Q: What surface of the target does this binder cover? The target is a DUF3892 domain-containing protein from Microcystis aeruginosa EAWAG127a, and the binder is a 122-residue nanobody.

Target sequence: MQLIEAMATDRARRVTTKYGERTVIDCVRRDNGEKVTVWRGGDDEYSQKHVIRNARLTLTLDNKGKYSLVEDPNLVNLGQPYPLKPCR

Starting binder: QVQLQESGGGSVQAGGSLKLSCAASGRTIDFYTMGWFRQAPGQDREFVATINLFDDTLYADSVKGRFTISRDNAKNTGYLQMNSLKPEDTAVYYCAAREFGGLRSPSEYDYWGQGTQVTVSS

This is the structural model for those sequences.
Amino acid sequence: MQLIEAMATDRARRVTTKYGERTVIDCVRRDNGEKVTVWRGGDDEYSQKHVIRNARLTLTLDNKGKYSLVEDPNLVNLGQPYPLKPCR
Amino acid sequence: QVQLQESGGGSVQAGGSLKLSCAASGRTIDFYTMGWFRQAPGQDREFVATINLFDDTLYADSVKGRFTISRDNAKNTGYLQMNSLKPEDTAVYYCAAREFGGLRSPSEYDYWGQGTQVTVSS
């Protein structure tokens, strides 16, 4: 498992696919500057609440090349939404 | 479309300081890498410094410790603080930008300013 720092370039958004609703997060990796897209479930409350333009993200990359968002446990336990801190 | 305009160039004696500005318009620079390059007469354009969207910086060996690149996204402006200037720093200085990543190569940058002259006399 590889941890990767990234910055969201837009808020998380819902899209309709032939397989149902999905959440898309577009971001840029810090280490190489490449654009990546993270796909999550369509009713992904965490992403809808916290992934905003320029939010700092931590991702995992698996051996098949799939990116997954690591949720900040401090944000998961909050009772109300607020955005992730902007990358500085 | 991003337009870049440098300012702050001029003449200074060796050992002096100048601060260059690169004002951007058209789009915000939040997700851009900003770079500074320079070109002396009869020479190729030379990498000076770059700052990415995470504020990670990279400097040419010839300017490390003397020059500082920075940016202020609220003002949509990049900066190059030049201290301990030497006659060999004399050149036209160019601001450059590209979306997301970018490093030392001029070919990596899509947008360029028109340049500002810096002259350092002994």

A: It covers a patch of strands and loops where the target's nonpolar Met7 and Val28 lie among positively charged residues, including Arg29, Arg30, Lys35 and Arg53. All three binding loops, CDR1 to CDR3, reach it. Numbering is sequential along each chain and follows no antibody scheme. Every structure and shift in binding here is computed, and none is confirmed by measurement.

Q: Each mutant is built on the parent, the best design so far. What is the predicted impact of the binder change F54L?

A: Predicted binding strength decreases. The binder's Phe54, in CDR2, rests against the target's Ala6, Met7, Arg29, Arg30 and Cys87. The mutant cannot be placed reliably on the target, so its contacts are unknown. Leucine stays hydrophobic but probably cannot cover the patch as a broad, flat ring does.

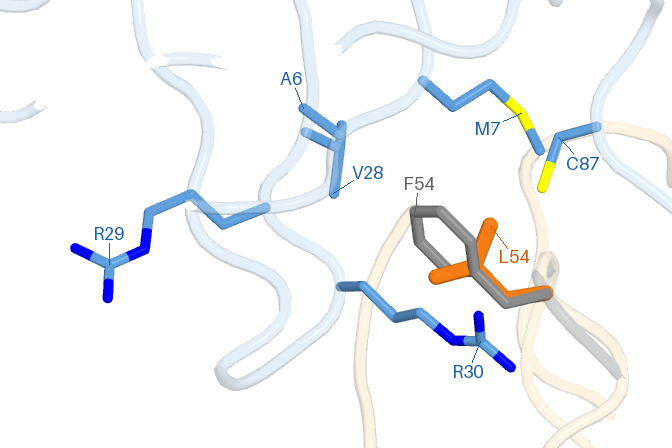
F54L laid onto the parent's pose, with the old side chain gray, the new one orange and target residues, including Met7, Arg29 and Arg30, blue. Here and below, any dashes link polar atoms that lie close in one sampled model; the text follows the consensus of the predictions, so the two can differ.

Q: In what direction, if any, would F31H move binding?

A: Downward, by prediction. In CDR1, the binder's Phe31 lies against the target's Met7, Thr9, Arg53 and Asn54. Histidine leaves the binding geometry uncertain, perhaps because its polar ring is a poorer partner for methionine and the carbon stem of arginine.

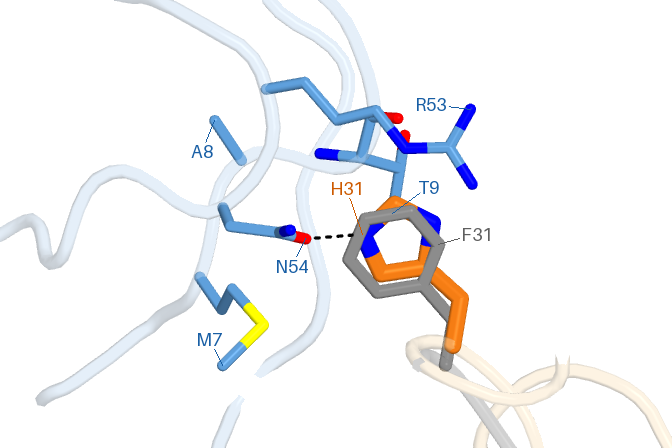
F31H beside the target's Met7, Thr9, Arg53 and Asn54.

Q: Characterise the effect of F31N, D55L and F100L together.

A: Unfavourable: modelled binding suffers, and no dependable pose emerges. The binder gives up both the Phe31 ring and CDR3's Phe100 ring, which sits against the target's Val28 and Lys35. Its Asp55, in CDR2, only grazes the target's Arg88 in the parent. Lost nonpolar surface is a plausible cause, but no single change can be blamed.

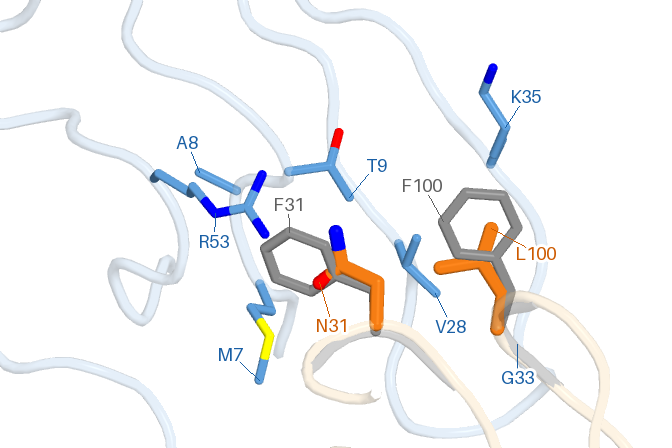
F31N and F100L overlaid on the parent's pose, near the target's Met7, Thr9, Val28 and Lys35.

Q: After D30N, F31L and F100H, does binding go down?

A: Yes, it is predicted to go down. The binder's Asp30, in CDR1, forms a salt bridge with the target's Arg53, which neutral asparagine cannot do. Binder position 31 also shrinks, and 100 becomes more polar. The mutant's contacts are unresolved, and the three effects cannot be separated.

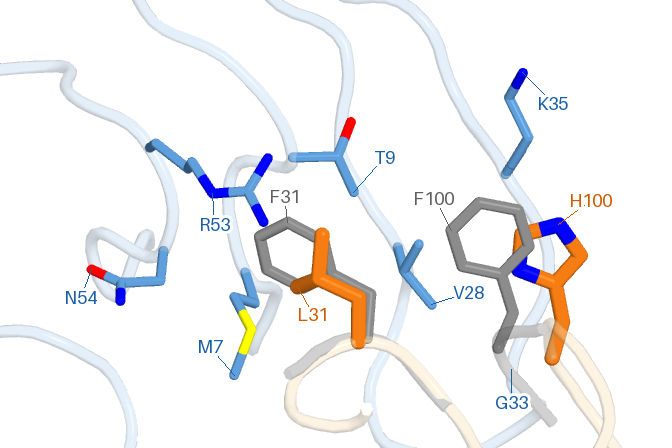
F31L and F100H on the parent's pose, with the target's Thr9, Val28, Lys35 and Arg53.

Q: Is the F54A mutant a stronger or weaker binder than the parent?

A: Weaker, as computed, with no trustworthy placement. A methyl group can fill little of the space that the ring occupies beside the target's Met7, Arg29 and Arg30. Together with F54L, this suggests that being nonpolar is not enough here.

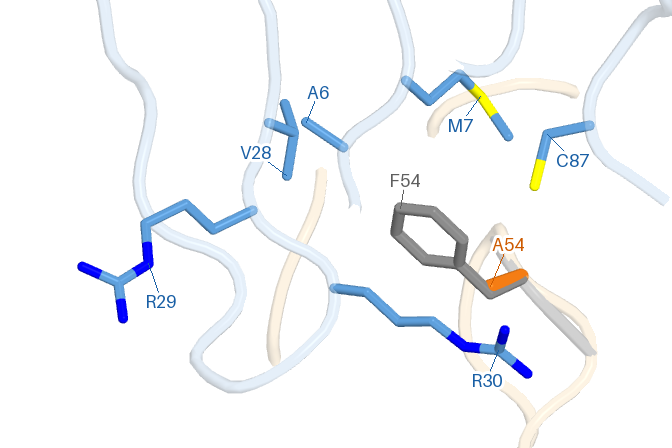
F54A superimposed on the parent's pose, among the target's Ala6, Met7, Arg29 and Arg30.

Q: Identify the impact of D30S, F31W and N52R.

A: Expected binding strength decreases, and the pose is uncertain. Serine removes the charge paired with the target's Arg53, and tryptophan adds bulk at binder position 31. The parent's Asn52, in CDR2, brushes the target's Arg30, so arginine there could bring like charges together. Any of these might contribute.

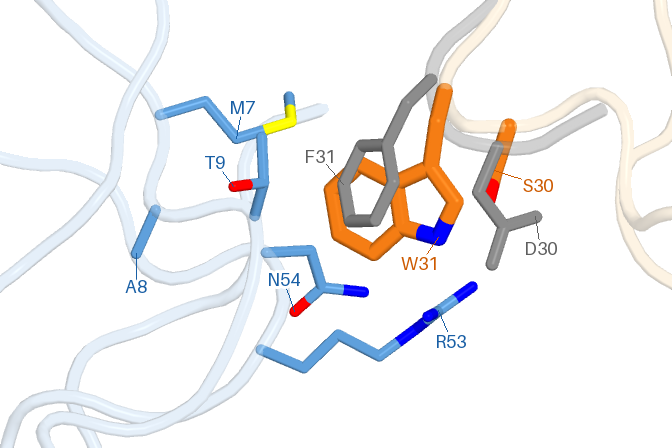
F31W and D30S laid onto the parent's pose, by the target's Met7, Thr9, Arg53 and Asn54.

Q: Which way, if any, would G101L move binding?

A: Upward, in the prediction, and this mutant becomes the parent. The binder's Gly101, in CDR3, hardly reaches the target's Gly33, whereas leucine settles against both Asn32 and Gly33. The binder's Leu53 loses its contact with the target's Val28, but the added packing appears to outweigh that.

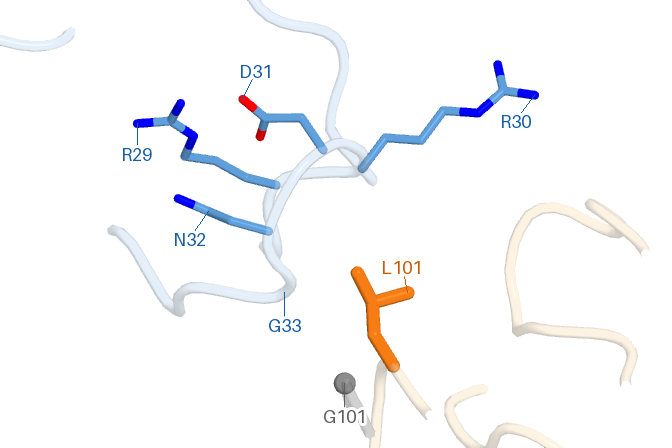
G101L beside the target's Arg30, Asp31, Asn32 and Gly33.

Q: How would you characterise the effect of Y109F?

A: Neutral: predicted binding is about the same, so the parent is kept. This CDR3 position has no lasting contact with the target as either residue, which probably explains why removing the hydroxyl matters little.

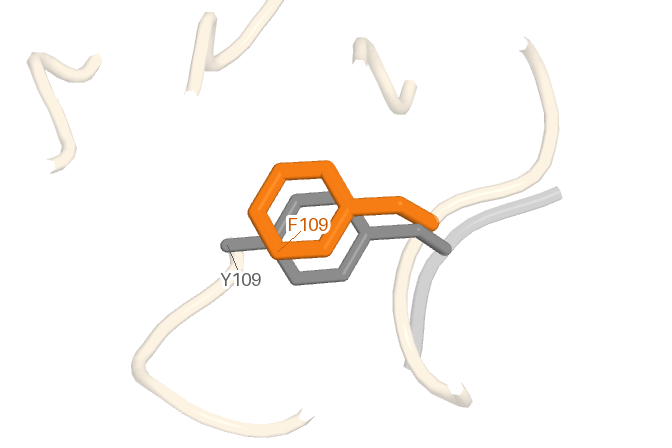
Y109F, with no target residue near enough to be drawn.

Q: With F31L, D55G and Y109F, does binding go down?

A: No, predicted binding goes up instead, by a large margin, and all three changes join Leu101 in the parent. The binder's Leu31 keeps the packing against the target's Thr9 and Arg53, but not Met7 and Asn54. Its Asp55 only skims the target's Arg56 beforehand, and neither Gly55 nor Phe109 holds a steady contact.

The new contacts appear elsewhere. The binder's Asp30 now meets the target's Asn54, its Phe100 reaches the target's Thr9, and its Phe54 gains a backbone hydrogen bond to the target's Arg56. Glycine may let CDR2 adopt a better shape, or leucine may allow closer seating. Y109F does little alone, which points toward the other two without separating them.

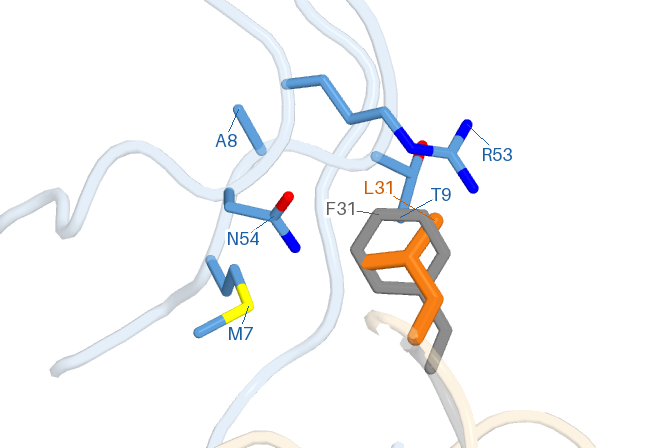
F31L with the target's Met7, Thr9, Arg53 and Asn54.

Q: Is the F54H mutant stronger or weaker than this parent?

A: Far weaker, by prediction. The binder's Phe54 now combines that hydrogen bond with packing against the target's Ala6, Met7, Arg29 and Arg30, while the mutant has no reliable pose. Histidine offers the same backbone, so its smaller, more polar ring is the likely problem.

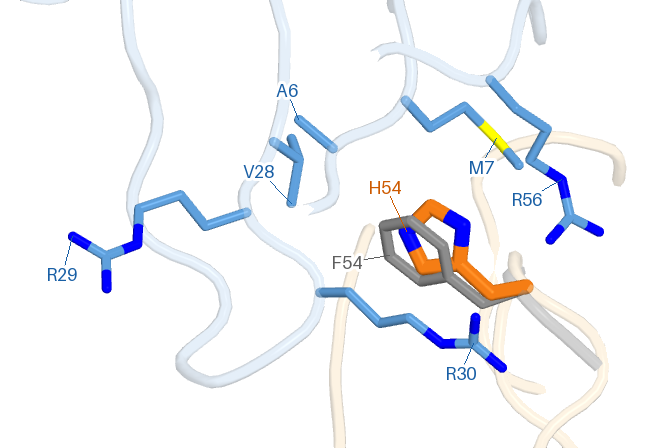
F54H overlaid on the parent's pose, near the target's Met7, Arg29, Arg30 and Arg56.

Q: What impact do L31W, L53I and F54Y have?

A: Computed binding strength decreases sharply, and the new contacts cannot be assigned. Tryptophan could crowd the target's Thr9 and Arg53. Isoleucine moves the branch point of a CDR2 side chain that leans on the target's Met7, and tyrosine adds a hydroxyl to a well-packed ring. Each might disturb the fit.

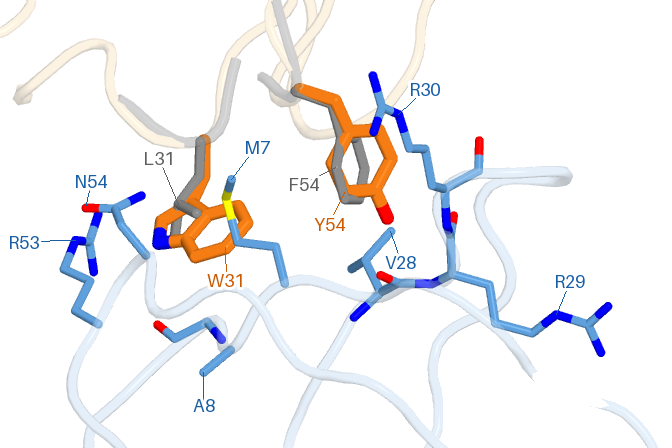
F54Y and L31W on the parent's pose, with the target's Met7, Thr9, Arg30 and Arg53.

Q: In what direction would D30K, F54Y and L101T move binding, if at all?

A: Steeply downward, as modelled, with no convincing placement. Lysine puts a positive charge where the parent pairs with the target's Arg53, so repulsion is plausible. However, the mutant also carries tyrosine at 54 and a shorter, more polar replacement for the leucine that covers the target's Asn32 and Gly33.

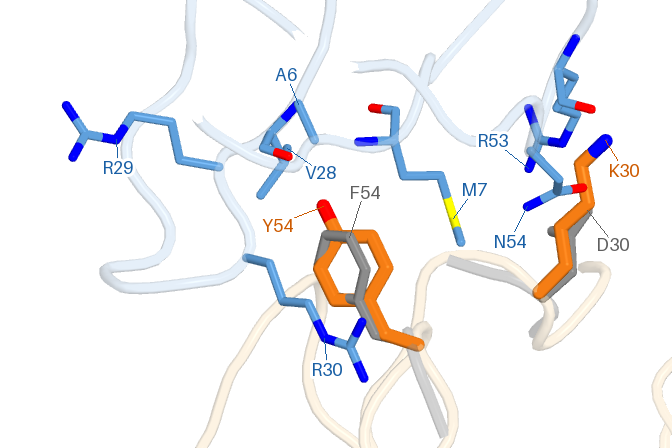
F54Y and D30K laid onto the parent's pose, by the target's Met7, Arg30, Arg53 and Asn54.

Q: Characterise the effect of T28Y, D30Y and L101Y.

A: Very unfavourable: predicted binding suffers greatly. The parent's Thr28, in CDR1, makes only glancing contact with the target's Arg53, while its Asp30 supplies the salt bridge. Tyrosine cannot replace that charge, and three large rings may be hard to accommodate. With the pose unresolved, the cause stays open.

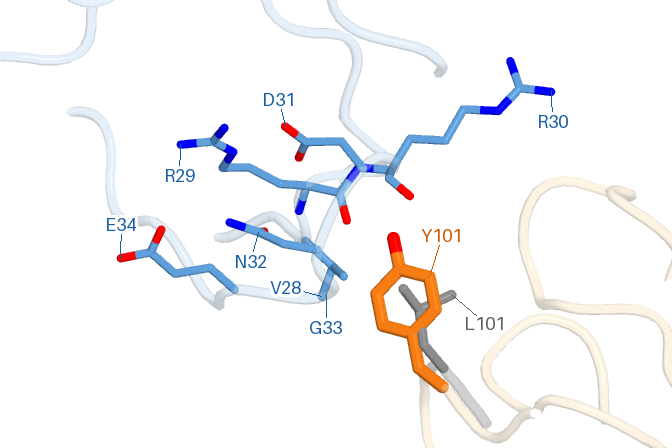
L101Y superimposed on the parent's pose, beside the target's Asp31, Asn32, Gly33 and Glu34.

Q: After L101G, does binding go down?

A: Yes, it is expected to go down. Restoring glycine trades the packing against the target's Asn32 and Gly33 for a faint touch on Gly33. The binder's Asp30 also loses the target's Asn54, although its Phe54 gains packing against the target's Arg56. This reversal supports leucine's value in a second background.

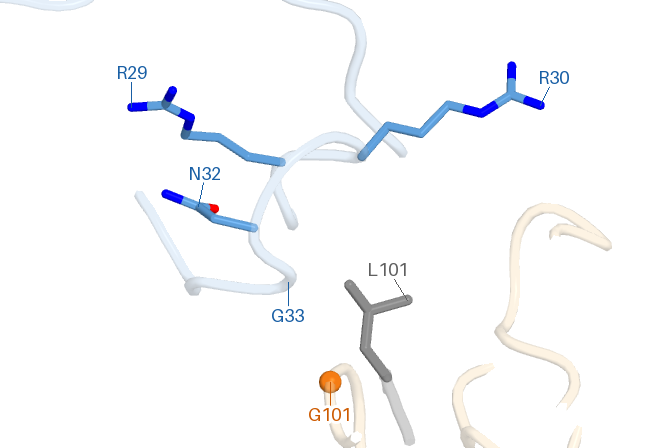
L101G near the target's Arg29, Arg30, Asn32 and Gly33.

Q: Is D56S stronger or weaker than the parent?

A: Much weaker, in the prediction. The binder's Asp56, in CDR2, forms a salt bridge with the target's Arg30. Serine can make hydrogen bonds but has no charge, and the mutant finds no dependable pose. The charge pair probably helps anchor this loop.

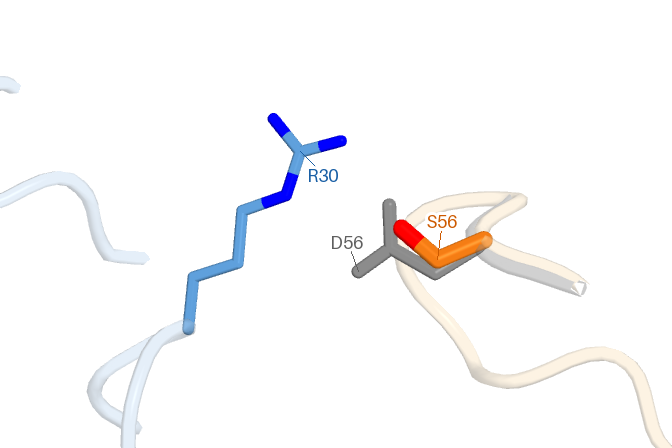
D56S on the parent's pose, with the target's Arg30.

Q: Identify the impact of D56Q.

A: Predicted binding strength decreases greatly, again with uncertain geometry. Glutamine is longer than serine but also neutral. Since neither substitutes for aspartate, polarity alone seems insufficient opposite the target's Arg30.

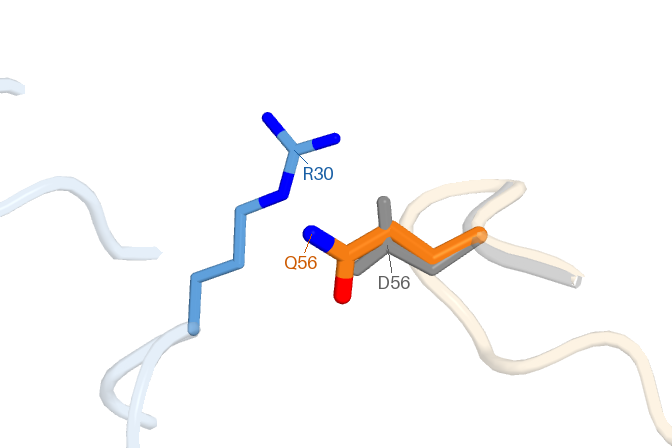
D56Q overlaid on the parent's pose, beside the target's Arg30.

Q: Which way, if any, would D30E, F54R and D56R move binding?

A: Far downward, as computed, and the mutant cannot be confidently placed. Glutamate keeps the charge facing the target's Arg53 but lengthens the side chain. The arginines replace the packed ring and the acid paired with the target's Arg30, plausibly repelling an already positive surface. The result says little about D30E alone.

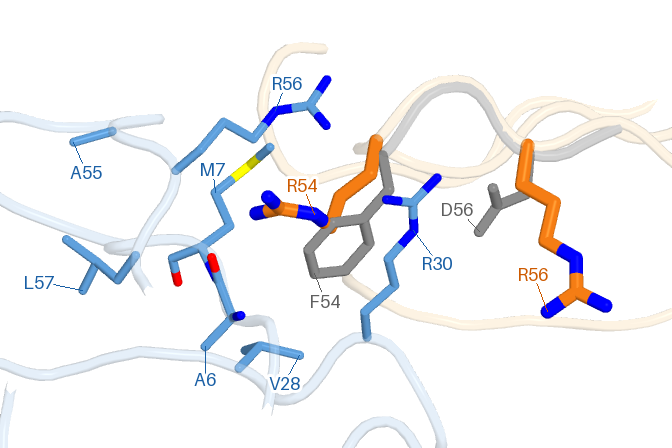
F54R and D56R laid onto the parent's pose, among the target's Met7, Val28, Arg30 and Arg56.

Q: How would you characterise F54Y, D56T and L101Y together?

A: Strongly unfavourable: modelled binding suffers heavily, with no clear pose. Threonine cannot keep the salt bridge to the target's Arg30, in line with the other replacements of the binder's Asp56. The tyrosines may also upset packing around the target's Met7 and Asn32, but neither is tested alone.

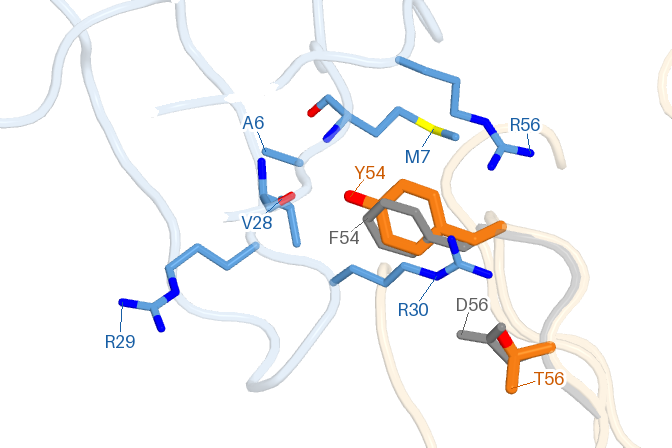
F54Y and D56T on the parent's pose, near the target's Met7, Arg29, Arg30 and Arg56.

Q: Which design is best overall?

A: The one carrying F31L, D55G, G101L and Y109F. It is predicted to bind far better than the starting design, with moderate confidence in its modelled interface.

Final binder: QVQLQESGGGSVQAGGSLKLSCAASGRTIDLYTMGWFRQAPGQDREFVATINLFGDTLYADSVKGRFTISRDNAKNTGYLQMNSLKPEDTAVYYCAAREFLGLRSPSEFDYWGQGTQVTVSS

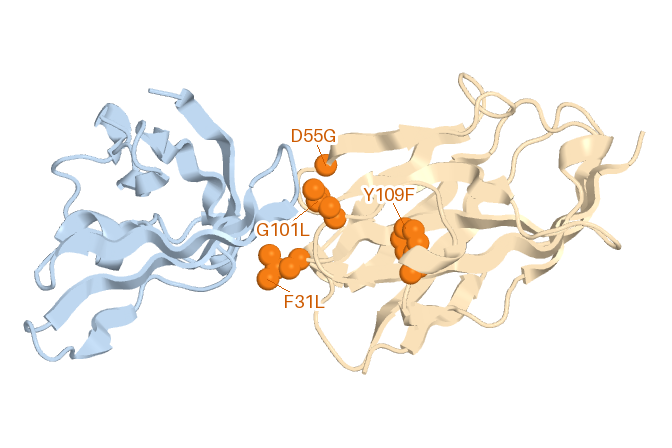
The whole final complex, with the target pale blue, the binder pale orange and side chains that differ from the start as orange spheres.

Q: What does this target want from a binder?

A: The predictions favour nonpolar packing flanked by acids that meet the target's arginines. The clearest preferences are phenylalanine at binder position 54, against the target's Ala6, Met7, Arg29 and Arg30; aspartate at 56, paired with the target's Arg30; and leucine over glycine at 101, covering the target's Asn32 and Gly33.

The binder's Asp30, Leu53 and Phe100 complete the interface, meeting the target's Arg53, Met7 and the Thr9, Val28 and Lys35 patch respectively, though none is changed in isolation. Leucine at binder position 31 and glycine at 55 are favoured as part of a combination, while tyrosine and phenylalanine look interchangeable at 109.

The predictions disfavour smaller or more polar side chains at binder position 54, neutral ones at 56 and histidine at 31. Added positive charge and bulkier rings at the interface also look best avoided, although that evidence comes only from mutants with several changes.